# An antibody Fv against a Staphylococcus pseudintermedius insulinase family protein

The starting design is an antibody Fv that rests across helices and strands of an insulinase family protein from Staphylococcus pseudintermedius. The target sequence may be just one domain of that protein.

Target: MKVTKLFYADLDQNLYNLFQNEIKVTYFNKSDSYINQIKAVVNIGGYQYQTGAAHFIEHLKFWKENNNLYDLMNYFGTIMNANTTEYETNFLLYCSKENTVSTLTNFTSYLLNHSYTIEEFNKEKKIILNEVKGYHSILVDENEKLEYVKKIIGDENQINDISKRYLENLSSICYQKRNS

Starting design: VH: EVQLVESGPALVKPTQTLTLTCSFSGFSLSTSGVRVSWIRQPPGKALEWLALIGQFRDTDYITYSSSLKTRLTISKDTSKSQVVLTMTNMDPVDTATYYCARQSVRSPEMQNTFGLWGRGTLVTVSS VL: QPVLTQPPSASGTPGQRVTISCSGSSSDIEILKLSWYQQVPGTAPKLLIYGNSFRPSGVPDRFSGSKSATSASLAISGLQSEDEADYYCAAQDPSNANSVVFGGGTKLTVL

Numbering is sequential along each chain and follows no antibody scheme. Residues marked VH or VL belong to the binder.

CDR-H1 and CDR-H2 meet the helix bearing target D71, N74 and Y75, and CDR-H3 lies by target W63 and Y70. CDR-L3 follows the loop at target G77 into the strand at I79, while CDR-L1 reaches target N81 and Y94. CDR-L2 faces the helix at target Y135 and S137.

Every structure here is computed, and every change in binding is a prediction rather than a measurement. Each mutant is made from the running best and compared with it.

## CDR-H2 and the VL loops

Problem: What does the swap VH F56R, in CDR-H2, do to the starting design?

Solution: It is predicted to destabilize the complex and is dropped. The phenylalanine lies against target D71, L72 and Y75, whereas the arginine mutant cannot be placed reliably. Arginine might seem a good partner for an aspartate, but a flat ring probably suits the neighbouring leucine and tyrosine better.

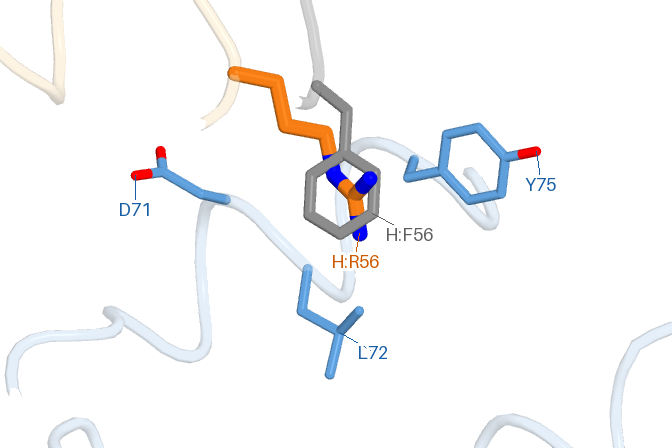
VH F56R beside target D71, L72 and Y75, with the old side chain gray, the new one orange and target residues blue. Here and below, any dashes link polar atoms that lie close in one sampled model; a bond that most other predictions lack is treated as absent in the text.

Problem: How does VL F54L, in CDR-L2, compare?

Solution: It is about level by the score and is not kept. The ring rests on target Y135, while the smaller leucine finds no consistent partner. That aromatic contact apparently contributes little in this design.

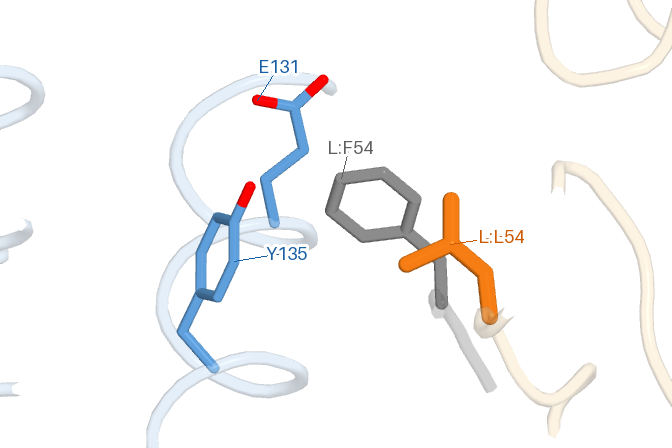
VL F54L with target E131 and Y135.

Problem: What follows from VL N98Y, in CDR-L3?

Solution: The mutant is expected to be a weaker binder and is set aside. The asparagine hydrogen-bonds to the backbone of target N74, and with tyrosine no trustworthy pose emerges. A short amide can approach a backbone closely, which a bulky ring probably cannot do here.

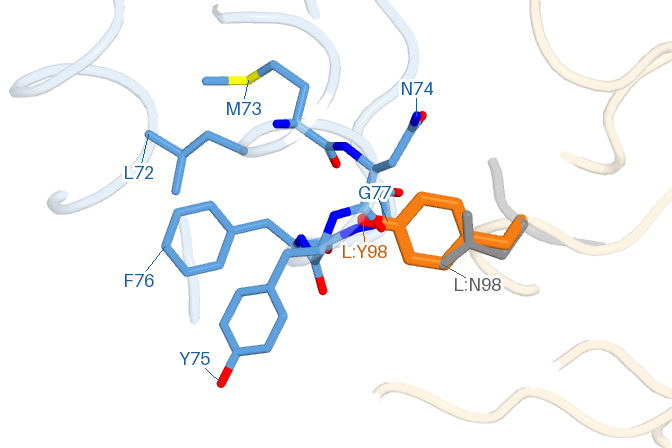
VL N98Y, laid onto the earlier design's pose, with target L72 through G77.

Problem: What is the effect of VL S95H, in the same loop?

Solution: This swap is expected to reduce affinity and is discarded. Serine sits against target I35, on a strand, but the histidine mutant's placement is uncertain. The imidazole ring may need more room than the site offers.

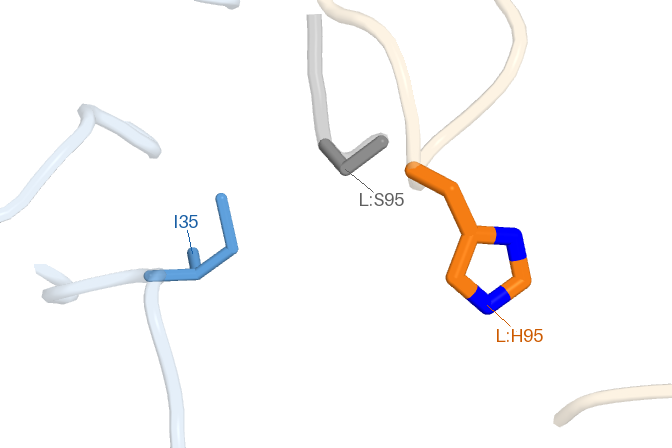
VL S95H, laid onto the earlier design's pose, with target I35.

Problem: How does VL Q92L, near the start of CDR-L3, fare?

Solution: It is inferior by the score, so the starting design remains the running best. Glutamine leans on target I79, and the leucine mutant yields no dependable pose. A hydrophobic side chain looks a natural match for isoleucine, so the contact alone does not explain this result.

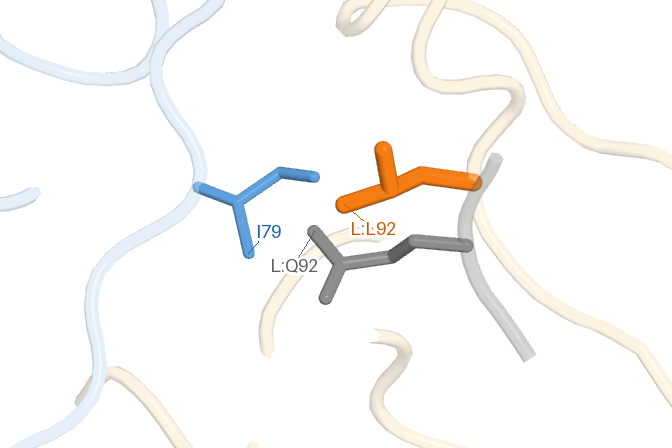
VL Q92L with target I79.

## CDR-H3 and the VL contacts

Problem: What happens with VH E109H, in CDR-H3?

Solution: It is predicted to stabilize the complex and becomes the running best. The glutamate sits near target E131, putting two negative charges close together. Histidine instead hydrogen-bonds to that residue and nestles against it. Trading repulsion for a hydrogen bond is the likely benefit, even though VH V105 loosens its contact with target Y70.

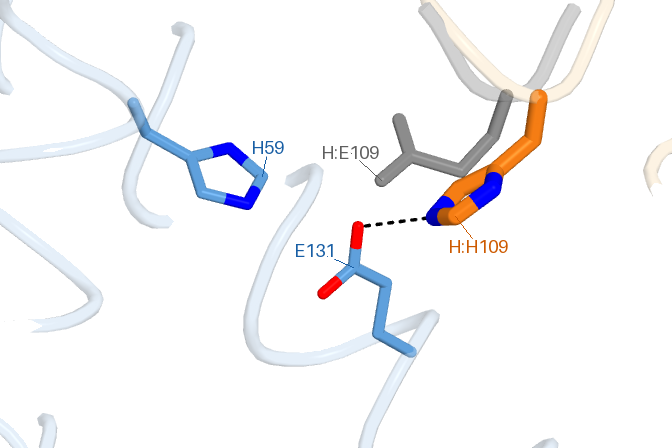
VH E109H with target H59 and E131.

Problem: With VH H109 in place, what does VL P94L do in CDR-L3?

Solution: The mutant is expected to bind more weakly and is not kept. Proline only grazes target I35 and I79, and the leucine version cannot be positioned with confidence. Since proline restricts the backbone, its value may lie in shaping the loop.

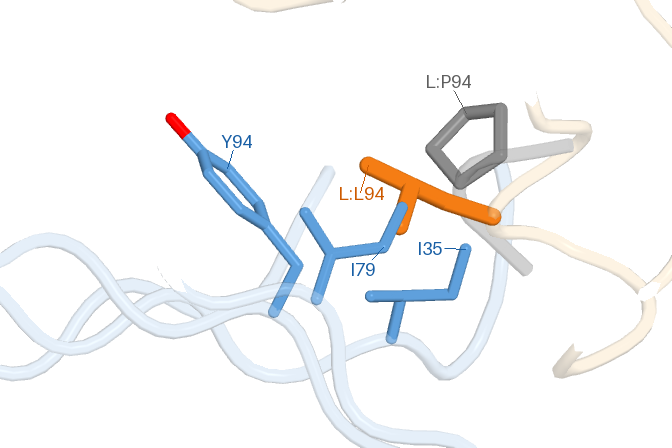
VL P94L, laid onto the earlier design's pose, with target I35, I79 and Y94.

Problem: What comes of VL S53D, in CDR-L2?

Solution: Predicted affinity is essentially unchanged, and the running best stands. Serine and aspartate both just brush target I138, so the position seems peripheral enough to tolerate a charge. Elsewhere, VH Q111 gains a hydrogen bond to the backbone of target T78, while VH H109 fits less closely against target E131.

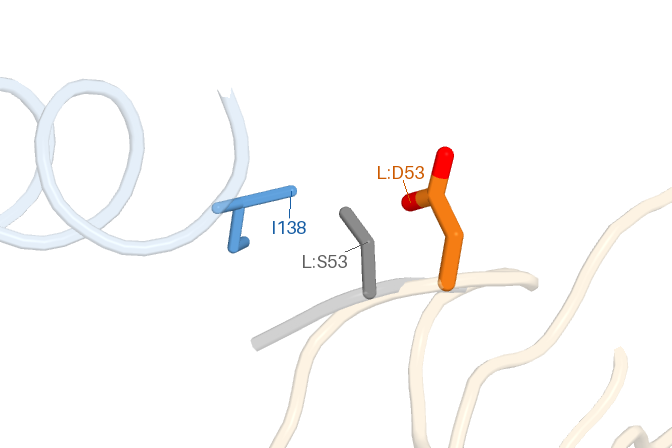
VL S53D with target I138.

Problem: How does VH V105A, in CDR-H3, compare?

Solution: It is superior by the score and is carried forward alongside VH E109H. Valine skims target Y70, D71 and N74, and alanine makes no persistent contact in this model. VL F54 gains contact with target G134, while VH R57 loses a hydrogen bond to target N67. Removing a branched side chain may let the Fv settle differently, though the local contacts do not account for the gain.

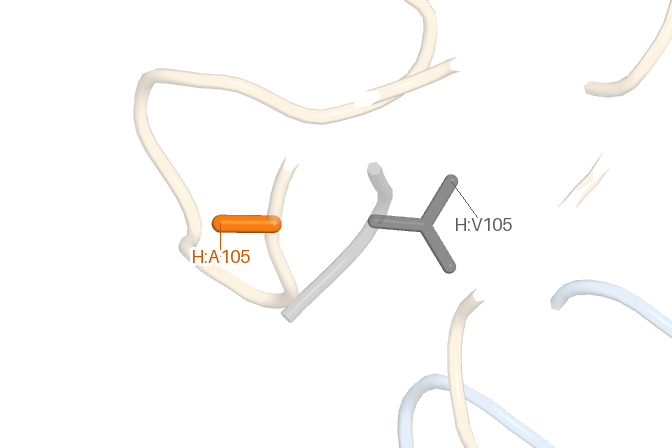
VH V105A, with the old binder laid onto the new pose and no target residue near enough to draw.

Problem: What does VL P94L do now that VH A105 is present?

Solution: It is again predicted to destabilize the complex and is dropped. Proline lightly touches target I35, I79 and Y94, and leucine presses more fully against the latter two. However, VH H109 loses its hydrogen bond to target E131, and VL F54 leaves target G134 and Y135. A reshaped loop could be improving the local fit at the expense of distant contacts.

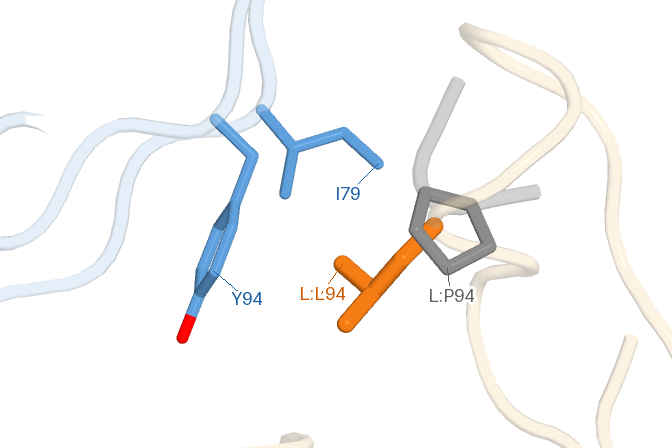
VL P94L with target I79 and Y94.

## CDR-L3 and CDR-H3

Problem: What is the result of VL S95G, in CDR-L3?

Solution: The mutant is expected to bind about as well as the running best and is not adopted. Serine rests against target I35, whereas glycine only skims target I35 and G77. Neighbouring VL P94 moves into contact with that isoleucine, perhaps compensating. Taken with the histidine mutant, this suggests that smallness matters more than the hydroxyl.

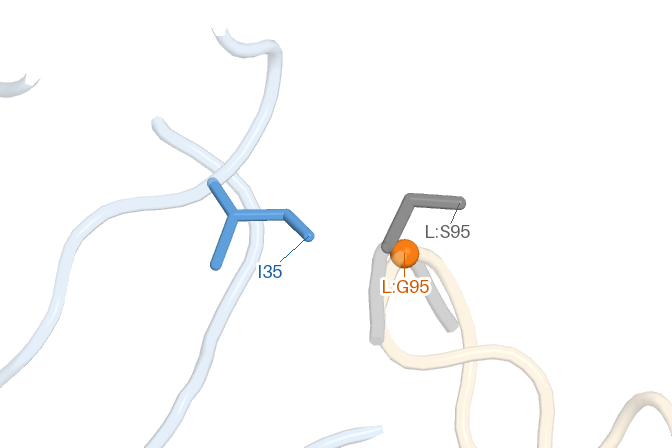
VL S95G with target I35.

Problem: How does VH S107G, in CDR-H3, fare?

Solution: It is expected to enhance affinity greatly and joins the running best. Serine and glycine both make only glancing contact with target Y70, but their neighbours rearrange. VH R106 comes to lie against target Y70 and is no longer near the like charge of target K123. VH P108 trades target Y70 for H59, and VH G33 gives up a backbone hydrogen bond to target D71. Glycine permits backbone angles that are unfavorable for other residues, which plausibly lets the loop seat itself better.

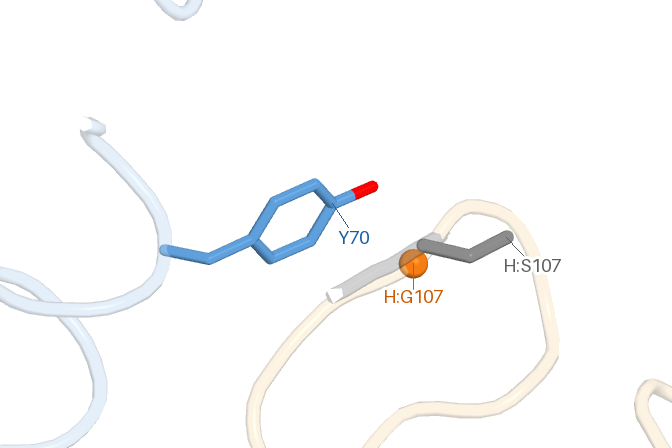
VH S107G with target Y70.

Problem: With VH G107 present, what does VL S95G do?

Solution: Once more the predicted stability hardly moves, and serine stays. By now the serine only brushes target I35, G77 and S96, and glycine retains a faint contact with the isoleucine. There seems to be little to lose by removing this side chain.

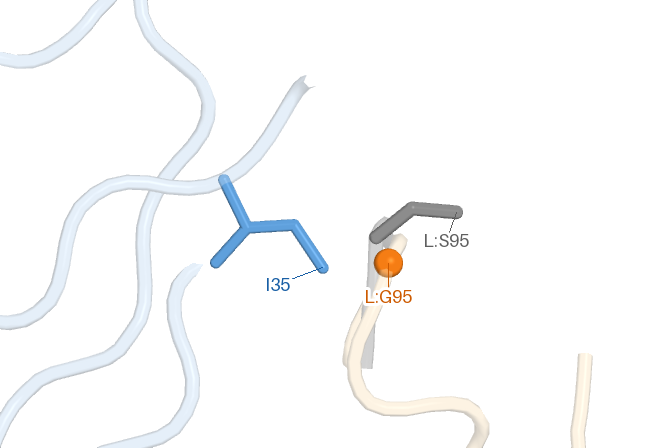
VL S95G with target I35.

Problem: What about VL A97G, further along CDR-L3?

Solution: The mutant is expected to be a much weaker binder and is discarded. Alanine forms a backbone-to-backbone hydrogen bond with target G77 and fits against target G77, T78 and I79. Glycine keeps only a slight touch on target G77, and VH P108 loses target H59. A new hydrogen bond from VH R35 to target N74 and contact between VL P94 and target I35 do not make up for this. The methyl group probably both fills space and steadies the backbone for pairing.

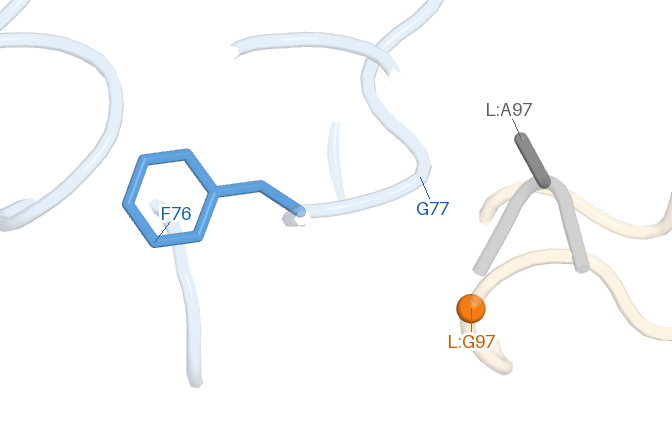
VL A97G, with the old binder laid onto the new pose, beside target F76 and G77.

## The loops facing the target helices

Problem: What does VH R35M, in CDR-H1, do?

Solution: It is inferior by the score and is not kept. Arginine is in marginal contact with target N74, and methionine has no regular partner. The pose shifts, and VL F54 comes away from target I138. The arginine may help orient the Fv, since its slight direct contact hardly explains the loss.

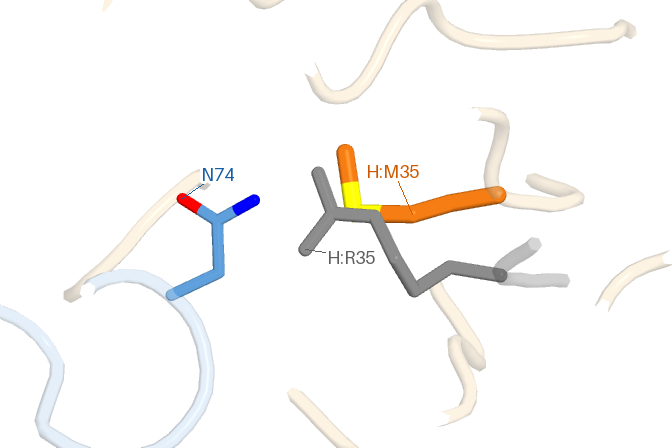
VH R35M with target N74.

Problem: How does VH F56Y, in CDR-H2, compare?

Solution: It is expected to leave affinity much the same, so phenylalanine is retained. Both rings cover target D71, L72 and Y75. Given the arginine mutant, the aromatic ring appears to be what counts, with the added hydroxyl making little difference.

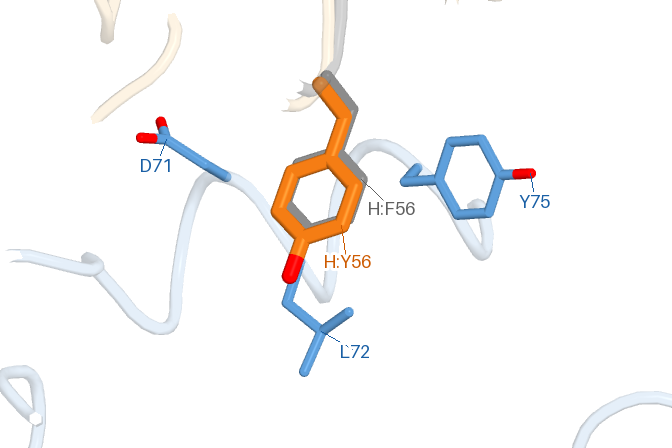
VH F56Y with target D71, L72 and Y75.

Problem: What follows from VL R55Y, in CDR-L2?

Solution: The swap is predicted to destabilize the complex and is dropped. Arginine hydrogen-bonds to target S137, while tyrosine merely grazes target I138, and VL F54 loses contact with target G134. A long, flexible hydrogen-bond donor probably reaches the serine more easily than a rigid ring does.

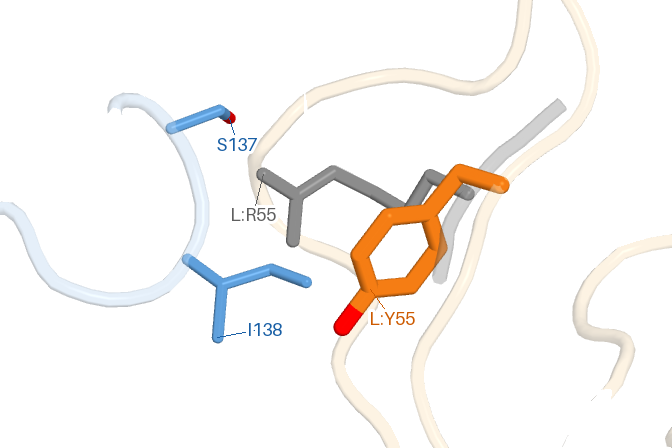
VL R55Y with target S137 and I138.

## The whole interface

The overall best design carries VH E109H + V105A + S107G, all in CDR-H3. It is far superior to the start by the score, and its interface is predicted with confidence.

Final design: VH: EVQLVESGPALVKPTQTLTLTCSFSGFSLSTSGVRVSWIRQPPGKALEWLALIGQFRDTDYITYSSSLKTRLTISKDTSKSQVVLTMTNMDPVDTATYYCARQSARGPHMQNTFGLWGRGTLVTVSS VL: QPVLTQPPSASGTPGQRVTISCSGSSSDIEILKLSWYQQVPGTAPKLLIYGNSFRPSGVPDRFSGSKSATSASLAISGLQSEDEADYYCAAQDPSNANSVVFGGGTKLTVL

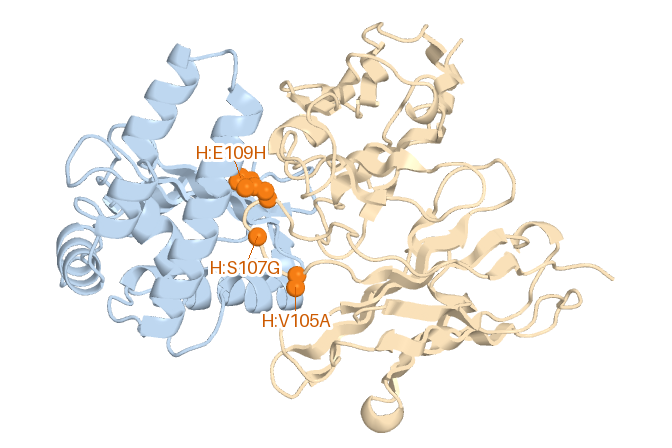
The final complex, with the target pale blue, the binder pale orange and side chains that differ from the start shown as orange spheres.

Around the helix from target Y70 to Y75, the predictions favor aromatic cover and polar partners. VH 56 suits phenylalanine or tyrosine, and VH Y61 lies against target N74 and Y75. In the final model, VH R106 forms a salt bridge with target D71. Target N74 takes hydrogen bonds from VH Q111 and the backbone of VH A105, and through its own backbone from VL N98.

In CDR-H3, the predictions favor small residues, with alanine at VH 105 and glycine at VH 107. They prefer histidine to glutamate at VH 109, although its hydrogen bond to target E131 is not evident in the final model. Avoiding the like charge may be the more lasting benefit.

Along target G77 to I79, they favor alanine at VL 97, supported by VL Q92, P94 and N98 and a small residue at VL 95. Nearby, VL I31 meets target N81 and Y94. Against the helix from target G134 to I138, arginine is favored at VL 55, while VL 53 and 54 tolerated the swaps tried.

The predictions argue against adding bulk to CDR-L3, removing the methyl group of VL A97, putting arginine at VH 56, replacing VH R35 with methionine, or placing an acid beside target E131.